# A minibinder against a DUF4252 domain-containing protein

The target is a DUF4252 domain-containing protein from Cytophagales bacterium WSM2-2.

Target sequence: MKQLLTIAFLVFSMTAFSQTLKEKQALANVSLESAEKTLKEATGKDIKIEIDTKSFSGDMDAIDYLQSRATKVANGISKLCYNDIGKNAFNGKKITKIKLVNLSTGKKSIVIANGVLIVTNNTSSENYQEDEIKDVIENML

Starting binder, 66 residues: SEYEVLMNVEGFNTDELIELVEAIIAMLQSDYEEADEEERESIRAVLAEAYAYLGELLRQQAEENQ

A model of the two together, with the target as the first chain:
């Protein structure tokens, strides 16, 4: 009995360490450059996309989806800024940063606070699509 | 105004709103530490609104649990 518990603890500890390393590697592989370029072209502004890495801890599916989330946010804003009316309205909020946040349960949200556009999705099961990003942000302007 | 917090939180219950507002406050506190004095004044105003809203949500949560 004690020997089995000791072995299980060691295996669990090694598995937990390996999962953390995978998380770090997956986060490092997320490329935000293309999405930031799309934002620059659409808005004329340098908008940085940041990942709230703490909120993704333990959720590899959410980390694996991060590239797609960044792309959809950038494309949705690009659609909003298709004409000068949308572009001027968006730029009037003076967004300098977009923060991608994971919520382990619950509902997705978009918040604008102090020049930061905060996009929160739950895991991979409730995510904004790019037309939805456009519509939600447009209604907040 | 540029100091307002705008939220799209369709269908959030009180507990979910508290979690979100707490995350926003933590983000603003982090930005405050790196800001110059002009930006800090702006951030303090938004933080005051966020703390007031959090207080209201906590009172609502207590009522719902009783």
């Amino acid at each position: 009995m004690k020997q089995l518990l000791t072995i299980a603890f060691l295996v669990f500890s090694m598995t937990a360490f390996s999962q953390t390393l995978k998380e770090k590697q997956a986060l490092a592989n997320v490329s935000l450059e293309s999405a930031e370029k799309t934002l620059k072209e659409a808005t004329g502004k340098d908008i940085k996309i940041e990942i709230d890495t703490k909120s993704f801890s333990g959720d590899m599916d959410a980390i694996d989806y991060l590239q797609s989330r960044a792309t959809k946010v950038a494309n949705g804003i690009s659609k909003l800024c298709y004409n000068d009316i949308g572009k001027n309205a968006f730029n009037g909020k003076k967004i300098t940063k977009i923060k991608l946040v994971n919520l382990s349960t619950g509902k997705k949200s978009i918040v604008i606070a102090n020049g930061v556009l905060i996009v929160t999705n739950n895991t991979s099961s409730e995510n904004y699509q790019e037309d939805e990003i456009k519509d939600v942000i447009e209604n907040m302007l | 105004s540029e100091y307002e917090v705008l939220m799209n939180v369709e269908g959030f219950n009180t507990d979910e709103l508290i979690e979100l507002v707490e995350a926003i406050i933590a983000m603003l506190q982090s930005d405050y530490e790196e800001a110059d004095e002009e930006e800090r004044e702006s951030i303090r105003a938004v933080l005051a609104e966020a703390y007031a809203y959090l207080g209201e949500l906590l009172r609502q949560q207590a009522e719902e649990n009783q």

Every structure and outcome here is a computed prediction rather than a laboratory measurement.

## The binder's loops and second helix

Round 1 combines Phe12Tyr and Val46Phe, and predicted affinity improves greatly. In a binder loop, Phe12 lay against target Lys107, Lys108 and Ser109. Tyrosine keeps the Lys107 contact and adds a hydrogen bond to its backbone. On the second helix, Val46 had no steady partner, whereas phenylalanine reaches target Ala113, Asn114, Val116 and Ile118, a mostly nonpolar patch well suited to a ring. Either substitution could be responsible, and both carry forward.

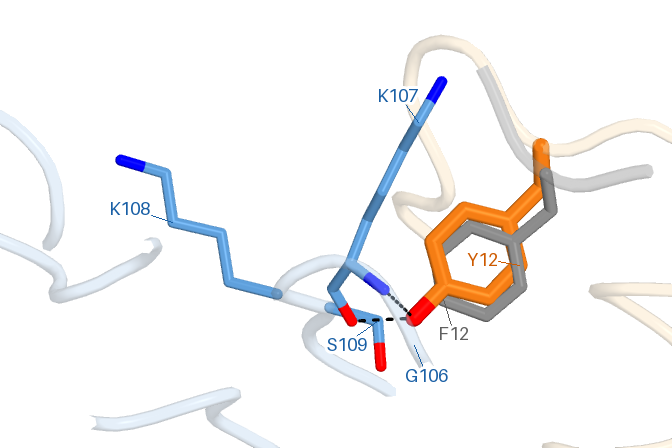
Phe12Tyr beside target Gly106, Lys107, Lys108 and Ser109, with the old side chain gray, the new one orange and target residues blue. These views use one predicted model apiece and draw its polar contacts as dashes; the discussion ignores those that don't recur across predictions.

Round 2, Tyr12Gln with Ser30Asn, falls far short of the best design so far in the prediction. The variant cannot be placed reliably on the target. Tyr12 had both leaned on and hydrogen-bonded to target Lys107, while Ser30 only grazed target Lys54, so losing the ring is the likelier cause. Both substitutions are dropped.

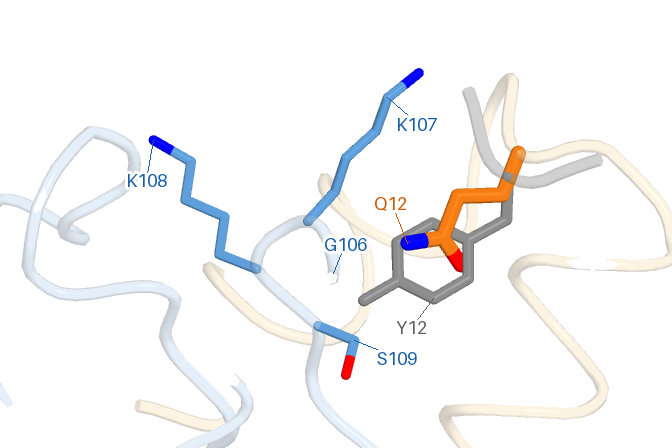
Tyr12Gln, laid onto the earlier pose, beside target residues Gly106 to Ser109.

Round 3 pairs Asp31Glu with Phe46Glu, and the computed verdict is much worse. Again no dependable binding mode emerges. Binder Asp31 formed a salt bridge with target Lys99, close to the like charge of target Glu50, and glutamate preserves that chemistry. Phe46Glu is more drastic, putting a carboxylate where a ring covered target Val116 and Ile118. Neither is kept.

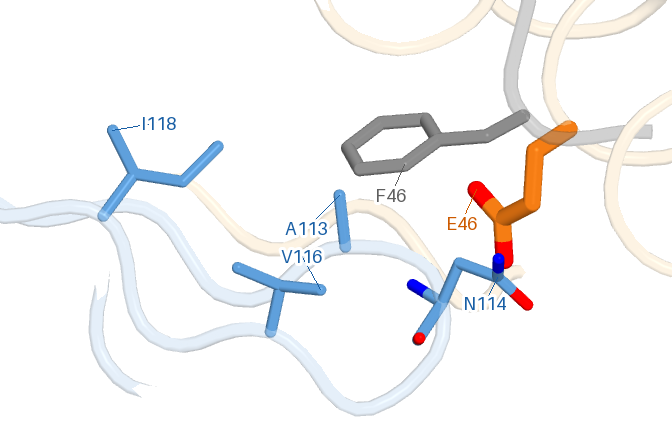
Phe46Glu with target Ala113, Asn114, Val116 and Ile118.

In round 4, introducing Val5Arg and Glu49Gln sharply lowers predicted affinity. Binder Val5, in the opening loop, rested on target Ala113, and Glu49, on the second helix, hydrogen-bonded to target Asn114. A long cation may fit poorly against alanine, or the amide may be a poorer partner for Asn114. With the variant's position uncertain, the contacts cannot decide, and both are discarded.

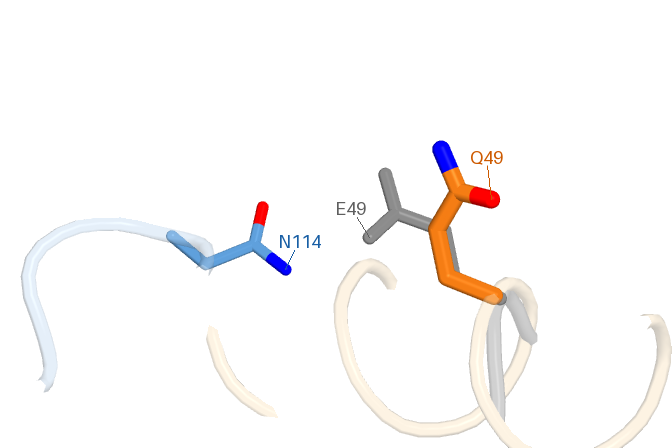
Glu49Gln, laid onto the earlier pose, near target Asn114.

The round 5 variant, Phe46Arg alone, is predicted to be a far weaker binder than the best design so far. It too finds no convincing placement. Charges of both signs have now fared badly here, which suggests that the target patch around Val116 and Ile118 needs nonpolar cover. Phe46 stays.

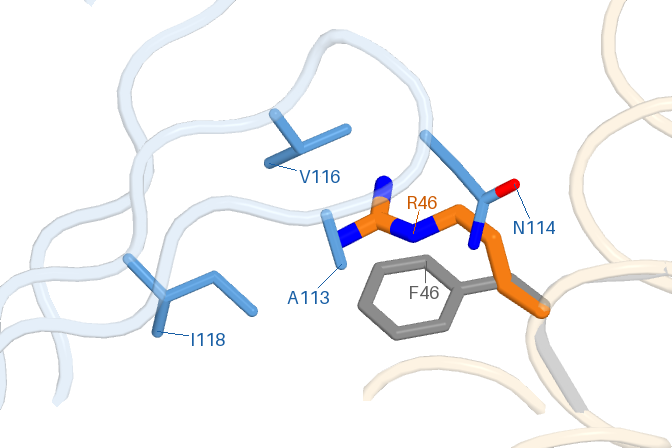
Phe46Arg, laid onto the earlier pose, against target Ala113, Asn114, Val116 and Ile118.

## The helices against the target's sheet

Following Val9Thr and Ala23Tyr in round 6, modelled binding is enhanced. Binder loop position 9 brushes target Ser109 with either side chain. On the first helix, Ala23 scarcely reached target Leu103, but tyrosine lies across Asp52, Val101 and Leu103 and hydrogen-bonds to Asp52. A ring with a polar tip suits a greasy surface edged by an acid, so Tyr23 is the probable contributor, though it is not tested alone. Both carry forward, despite the loss of a salt bridge between binder Glu4 and target Lys93.

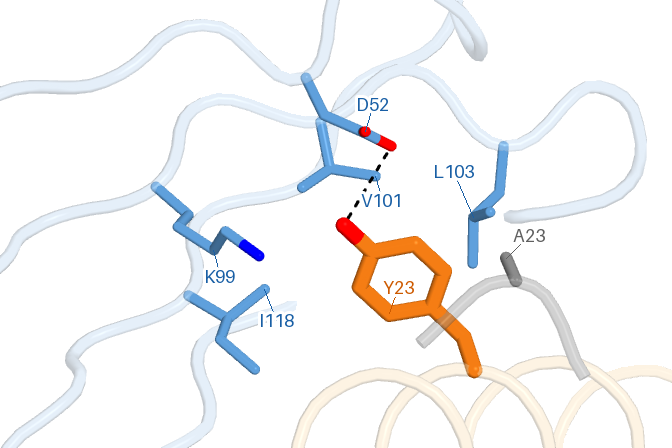
Ala23Tyr among target Asp52, Lys99, Val101, Leu103 and Ile118.

For the Glu4Tyr and Leu20Val variant of round 7, predicted affinity declines steeply. Position 4, previously just grazing target Ile112, gains a backbone hydrogen bond to target Ala113. On the first helix, however, Leu20 sat against target Leu103 and Val111, and valine only skims them. Being shorter and less comfortable in a helix, valine may cost more than the new bond returns. The pair is set aside.

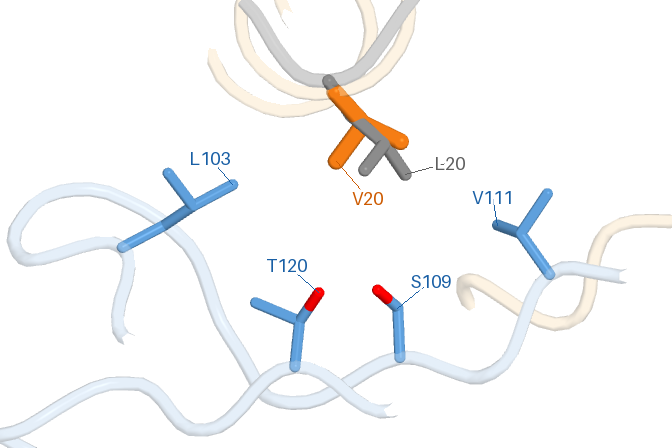
Leu20Val facing target Leu103, Ser109, Val111 and Thr120.

Round 8, Ser42Leu, underperforms the best design so far in the prediction. The serine, on the binder's second helix, hydrogen-bonded to target Asn114. Leucine cannot make that bond and hardly meets the asparagine, so it seems to add bulk at a polar edge for no return. Ser42 remains.

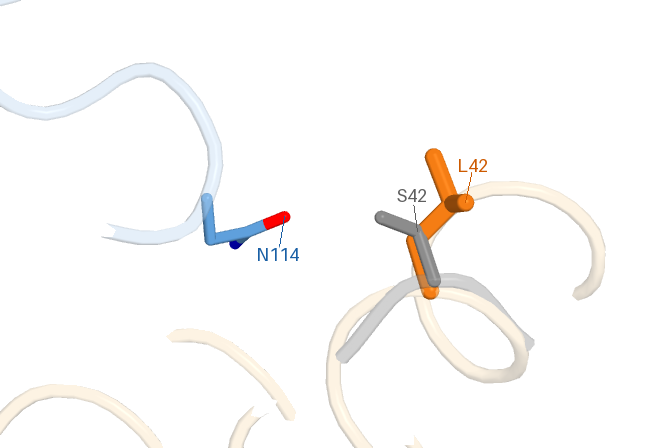
Ser42Leu next to target Asn114.

Round 9 brings Tyr23Leu and Glu39Arg, and the computed call is much worse. Leucine retains target Val101 but gives up Leu103 and the hydrogen bond to Asp52. Arg39, on the second helix, bonds to the backbone of target Asn114, which glutamate only approached. The binder also shifts, and its Val5 leaves target Ala113. This fits a role for Tyr23, although the charge reversal could also be at fault. Neither is retained.

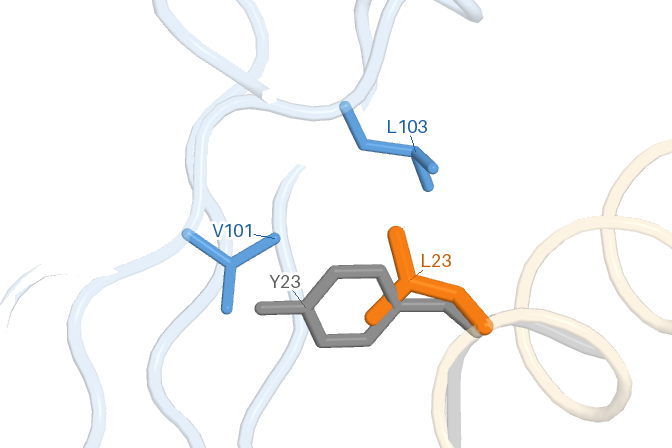
Tyr23Leu with target Val101 and Leu103, the old binder laid onto the new pose.

## The binder's strand

In round 10, introducing Met7Trp raises predicted affinity. Both side chains extend from the binder's strand onto target Val111, so the direct contact does not explain the gain. Elsewhere, binder Leu6 now meets target Ile112 and Met140, and binder Ile24 meets target Ile118, so the broad indole may seat the binder more snugly. The Ser42 hydrogen bond to target Asn114 disappears, suggesting that it is dispensable in this arrangement. Trp7 carries forward.

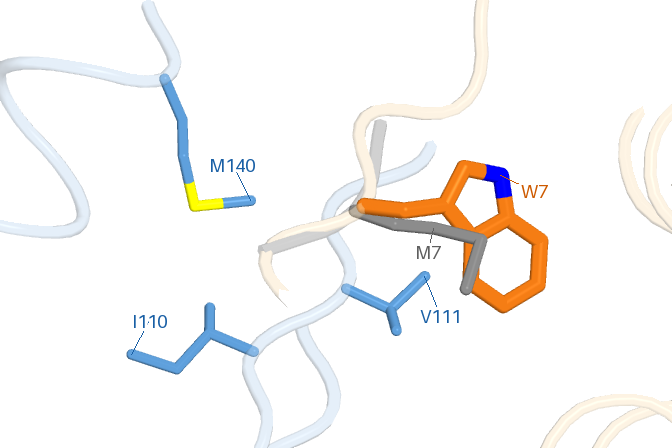
Met7Trp beside target Ile110, Val111 and Met140.

The Trp7Asn variant of round 11 is expected to bind far more weakly than the best design so far. Asparagine leaves target Val111 and only brushes Asn139. The binder shifts, and its Leu6 loses both the backbone hydrogen bond to target Ile112 and its nonpolar contacts. Since methionine and tryptophan both supported that backbone pairing, a large nonpolar residue here probably holds the strand in place. Trp7 stays.

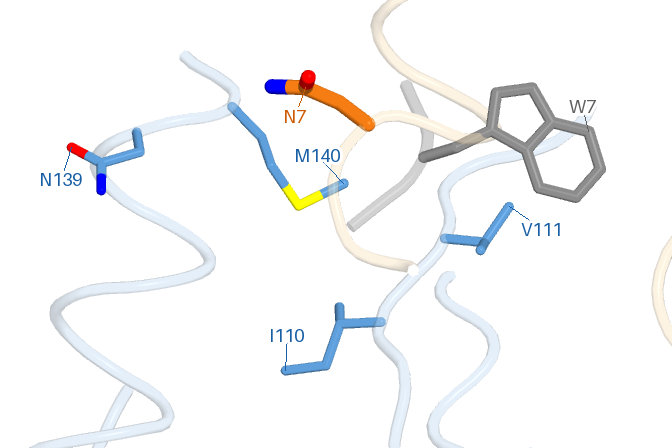
Trp7Asn with target Ile110, Val111, Asn139 and Met140.

## The first helix and the neighboring strand and loops

Following Glu19Pro and Met27Gly in round 12, modelled binding is reduced. Binder Glu19 hydrogen-bonded to target Thr105, which proline cannot do. Met27 spanned target Asp52, Lys99, Val101 and Ile118, and glycine leaves that surface bare. The salt bridges from binder Asp31 to target Lys99 and binder Glu39 to target Lys97 also go. Both new residues tend to destabilize helices, so either could contribute, and neither is kept.

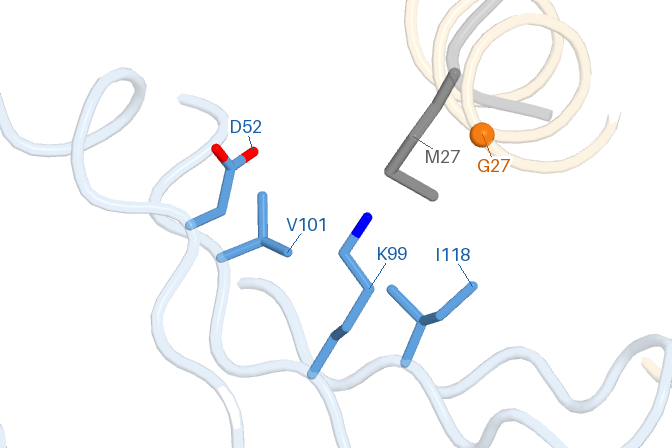
Met27Gly opposite target Asp52, Lys99, Val101 and Ile118.

For round 13's Glu2His and Leu6Tyr variant, predicted affinity drops a long way. Binder Glu2 had only faint contacts, and histidine has no steady ones. Tyr6 preserves the backbone pairing with target Ile112 and adds a hydrogen bond to Lys93, but loses Met140. Binder Phe46 also slips off target Val111 and Val116. A polar bond may be a poor exchange for that nonpolar fit, and the pair is dropped.

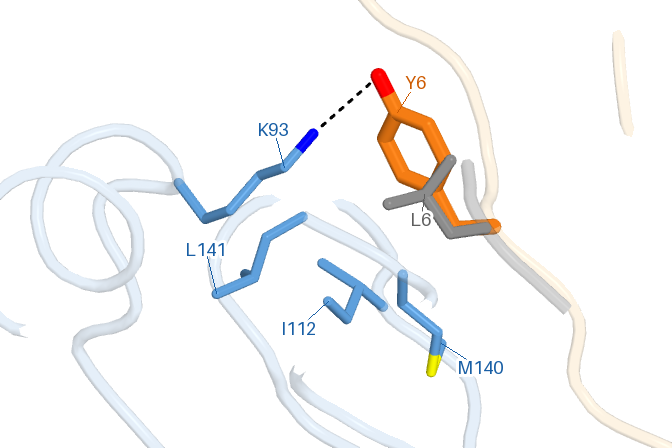
Leu6Tyr among target Lys93, Ile112, Met140 and Leu141.

Round 14, Glu16Met with Glu19Leu, is predicted to trail the best design so far by a wide margin. The variant has no reliable docked position. These first-helix glutamates made a salt bridge to target Lys107 and a hydrogen bond to target Thr105, and nonpolar side chains can replace neither. That target loop appears to want polar partners, and both glutamates remain.

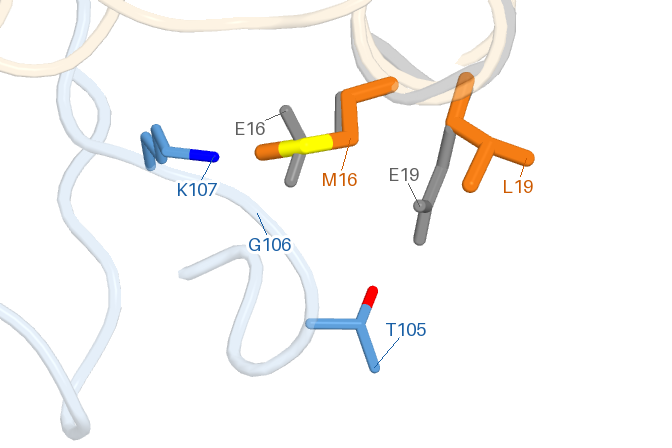
Glu16Met and Glu19Leu, laid onto the earlier pose, near target Thr105, Gly106 and Lys107.

Round 15 combines Glu10Asp and Leu20Val, and the computed result is much worse. Binder Glu10 grazed target Lys107, and the shorter aspartate has no steady partner. Position 20 makes only light contact, including with target Leu103, before and after. These small changes hardly explain the drop, although binder Met27 also loses target Asp52 and Val101. Leu20Val has now appeared in two poor variants, which casts suspicion on it without isolating it. Both substitutions are discarded.

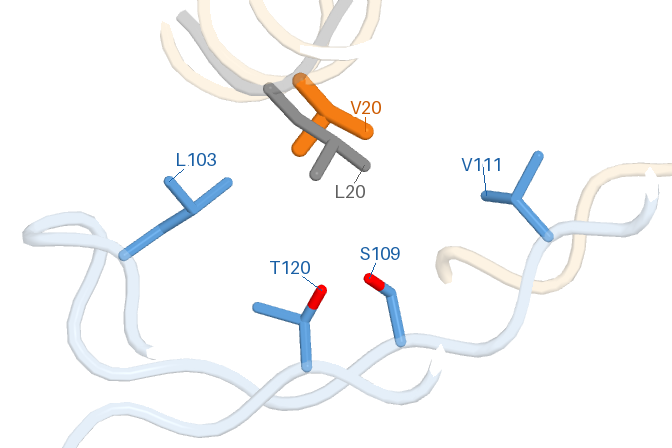
Leu20Val with target Leu103, Ser109, Val111 and Thr120.

In round 16, introducing Tyr12Leu and Met27Ala greatly decreases predicted affinity. Leucine still touches target Lys107, but loses tyrosine's contacts with Lys108 and Ser109 and its hydrogen bonds to Ser109 and the Lys107 backbone. Alanine only just reaches target Lys99. As with glycine at this position, the binder's Asp31 and Glu39 salt bridges vanish, hinting that Met27 helps position both helices. Neither substitution is kept.

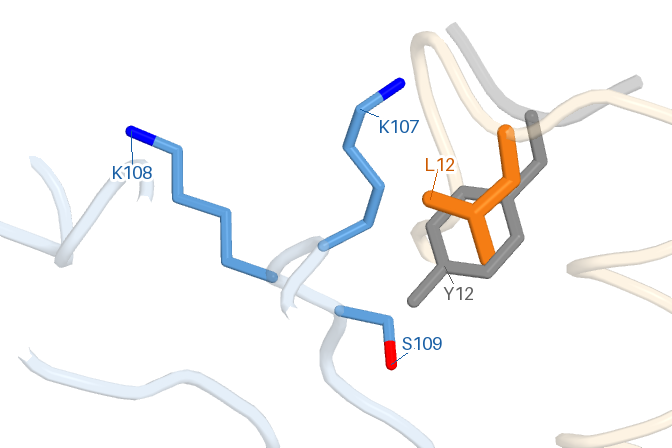
Tyr12Leu beside target Lys107, Lys108 and Ser109.

The round 17 variant, Leu6Trp with Glu19Leu, is modelled as a far weaker binder than the best design so far. Trp6 keeps the backbone bond to target Ile112 but loses leucine's side-chain fit against Ile112 and Met140. Leu19 forfeits the hydrogen bond to target Thr105. Both rings tried at position 6 lose Met140, so the site may favor a smaller aliphatic residue, though neither was tested alone. The pair is dropped.

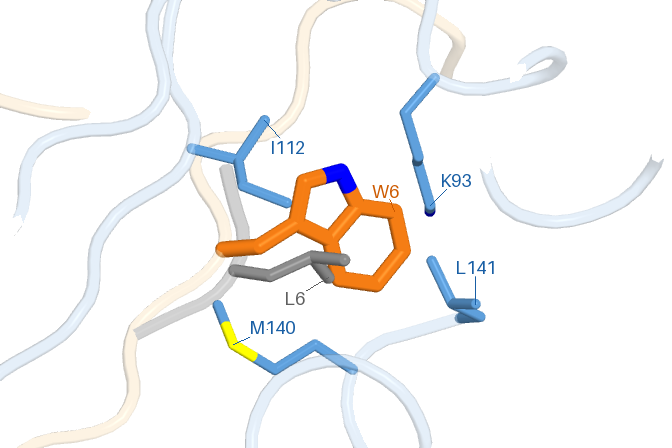
Leu6Trp among target Lys93, Ile112, Met140 and Leu141.

## The whole interface

The overall best is the round 10 design, carrying Met7Trp, Val9Thr, Phe12Tyr, Ala23Tyr and Val46Phe. Its interface is confidently modelled, and it is predicted to bind far better than the starting design.

Final sequence: SEYEVLWNTEGYNTDELIELVEYIIAMLQSDYEEADEEERESIRAFLAEAYAYLGELLRQQAEENQ

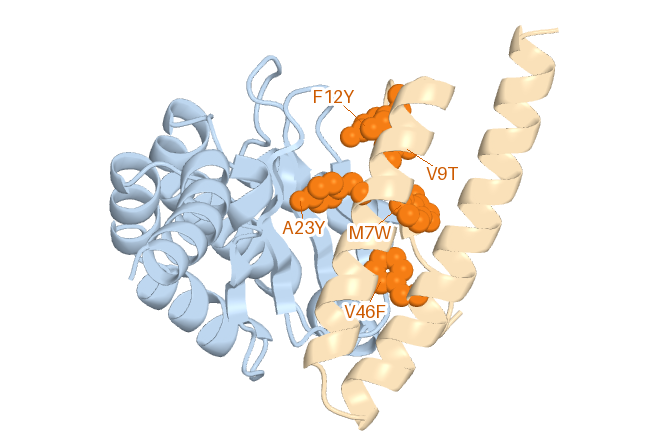
The final complex, with the target pale blue, the binder pale orange and side chains that differ from the start shown as orange spheres.

## What this target wants

The predictions favor a binder strand paired through the backbones of Leu6 and Asn8 with target Ile112 and Ile110. They prefer leucine at binder position 6, against target Met140, and a large nonpolar residue, tryptophan among those tried, at position 7 over target Val111.

On the binder's helices, they favor Phe46 over target Val116 and Ile118, the long Met27 across Val101 and Ile118, and Tyr23 linking Val101 and Leu103 to Asp52. Around the target loop containing Thr105 and Lys107, they favor polar partners: binder Tyr12, Glu16 and Glu19. Binder Asp31 and Glu39 complement target Lys99 and Lys97.

The clearest things to avoid, each tested alone, are arginine at binder position 46, asparagine at 7 and leucine at 42. Paired substitutions argue more tentatively against glutamate at 46, rings at 6, smaller residues at 20 and 27, removing the tyrosines at 12 and 23, and nonpolar residues at 16 and 19.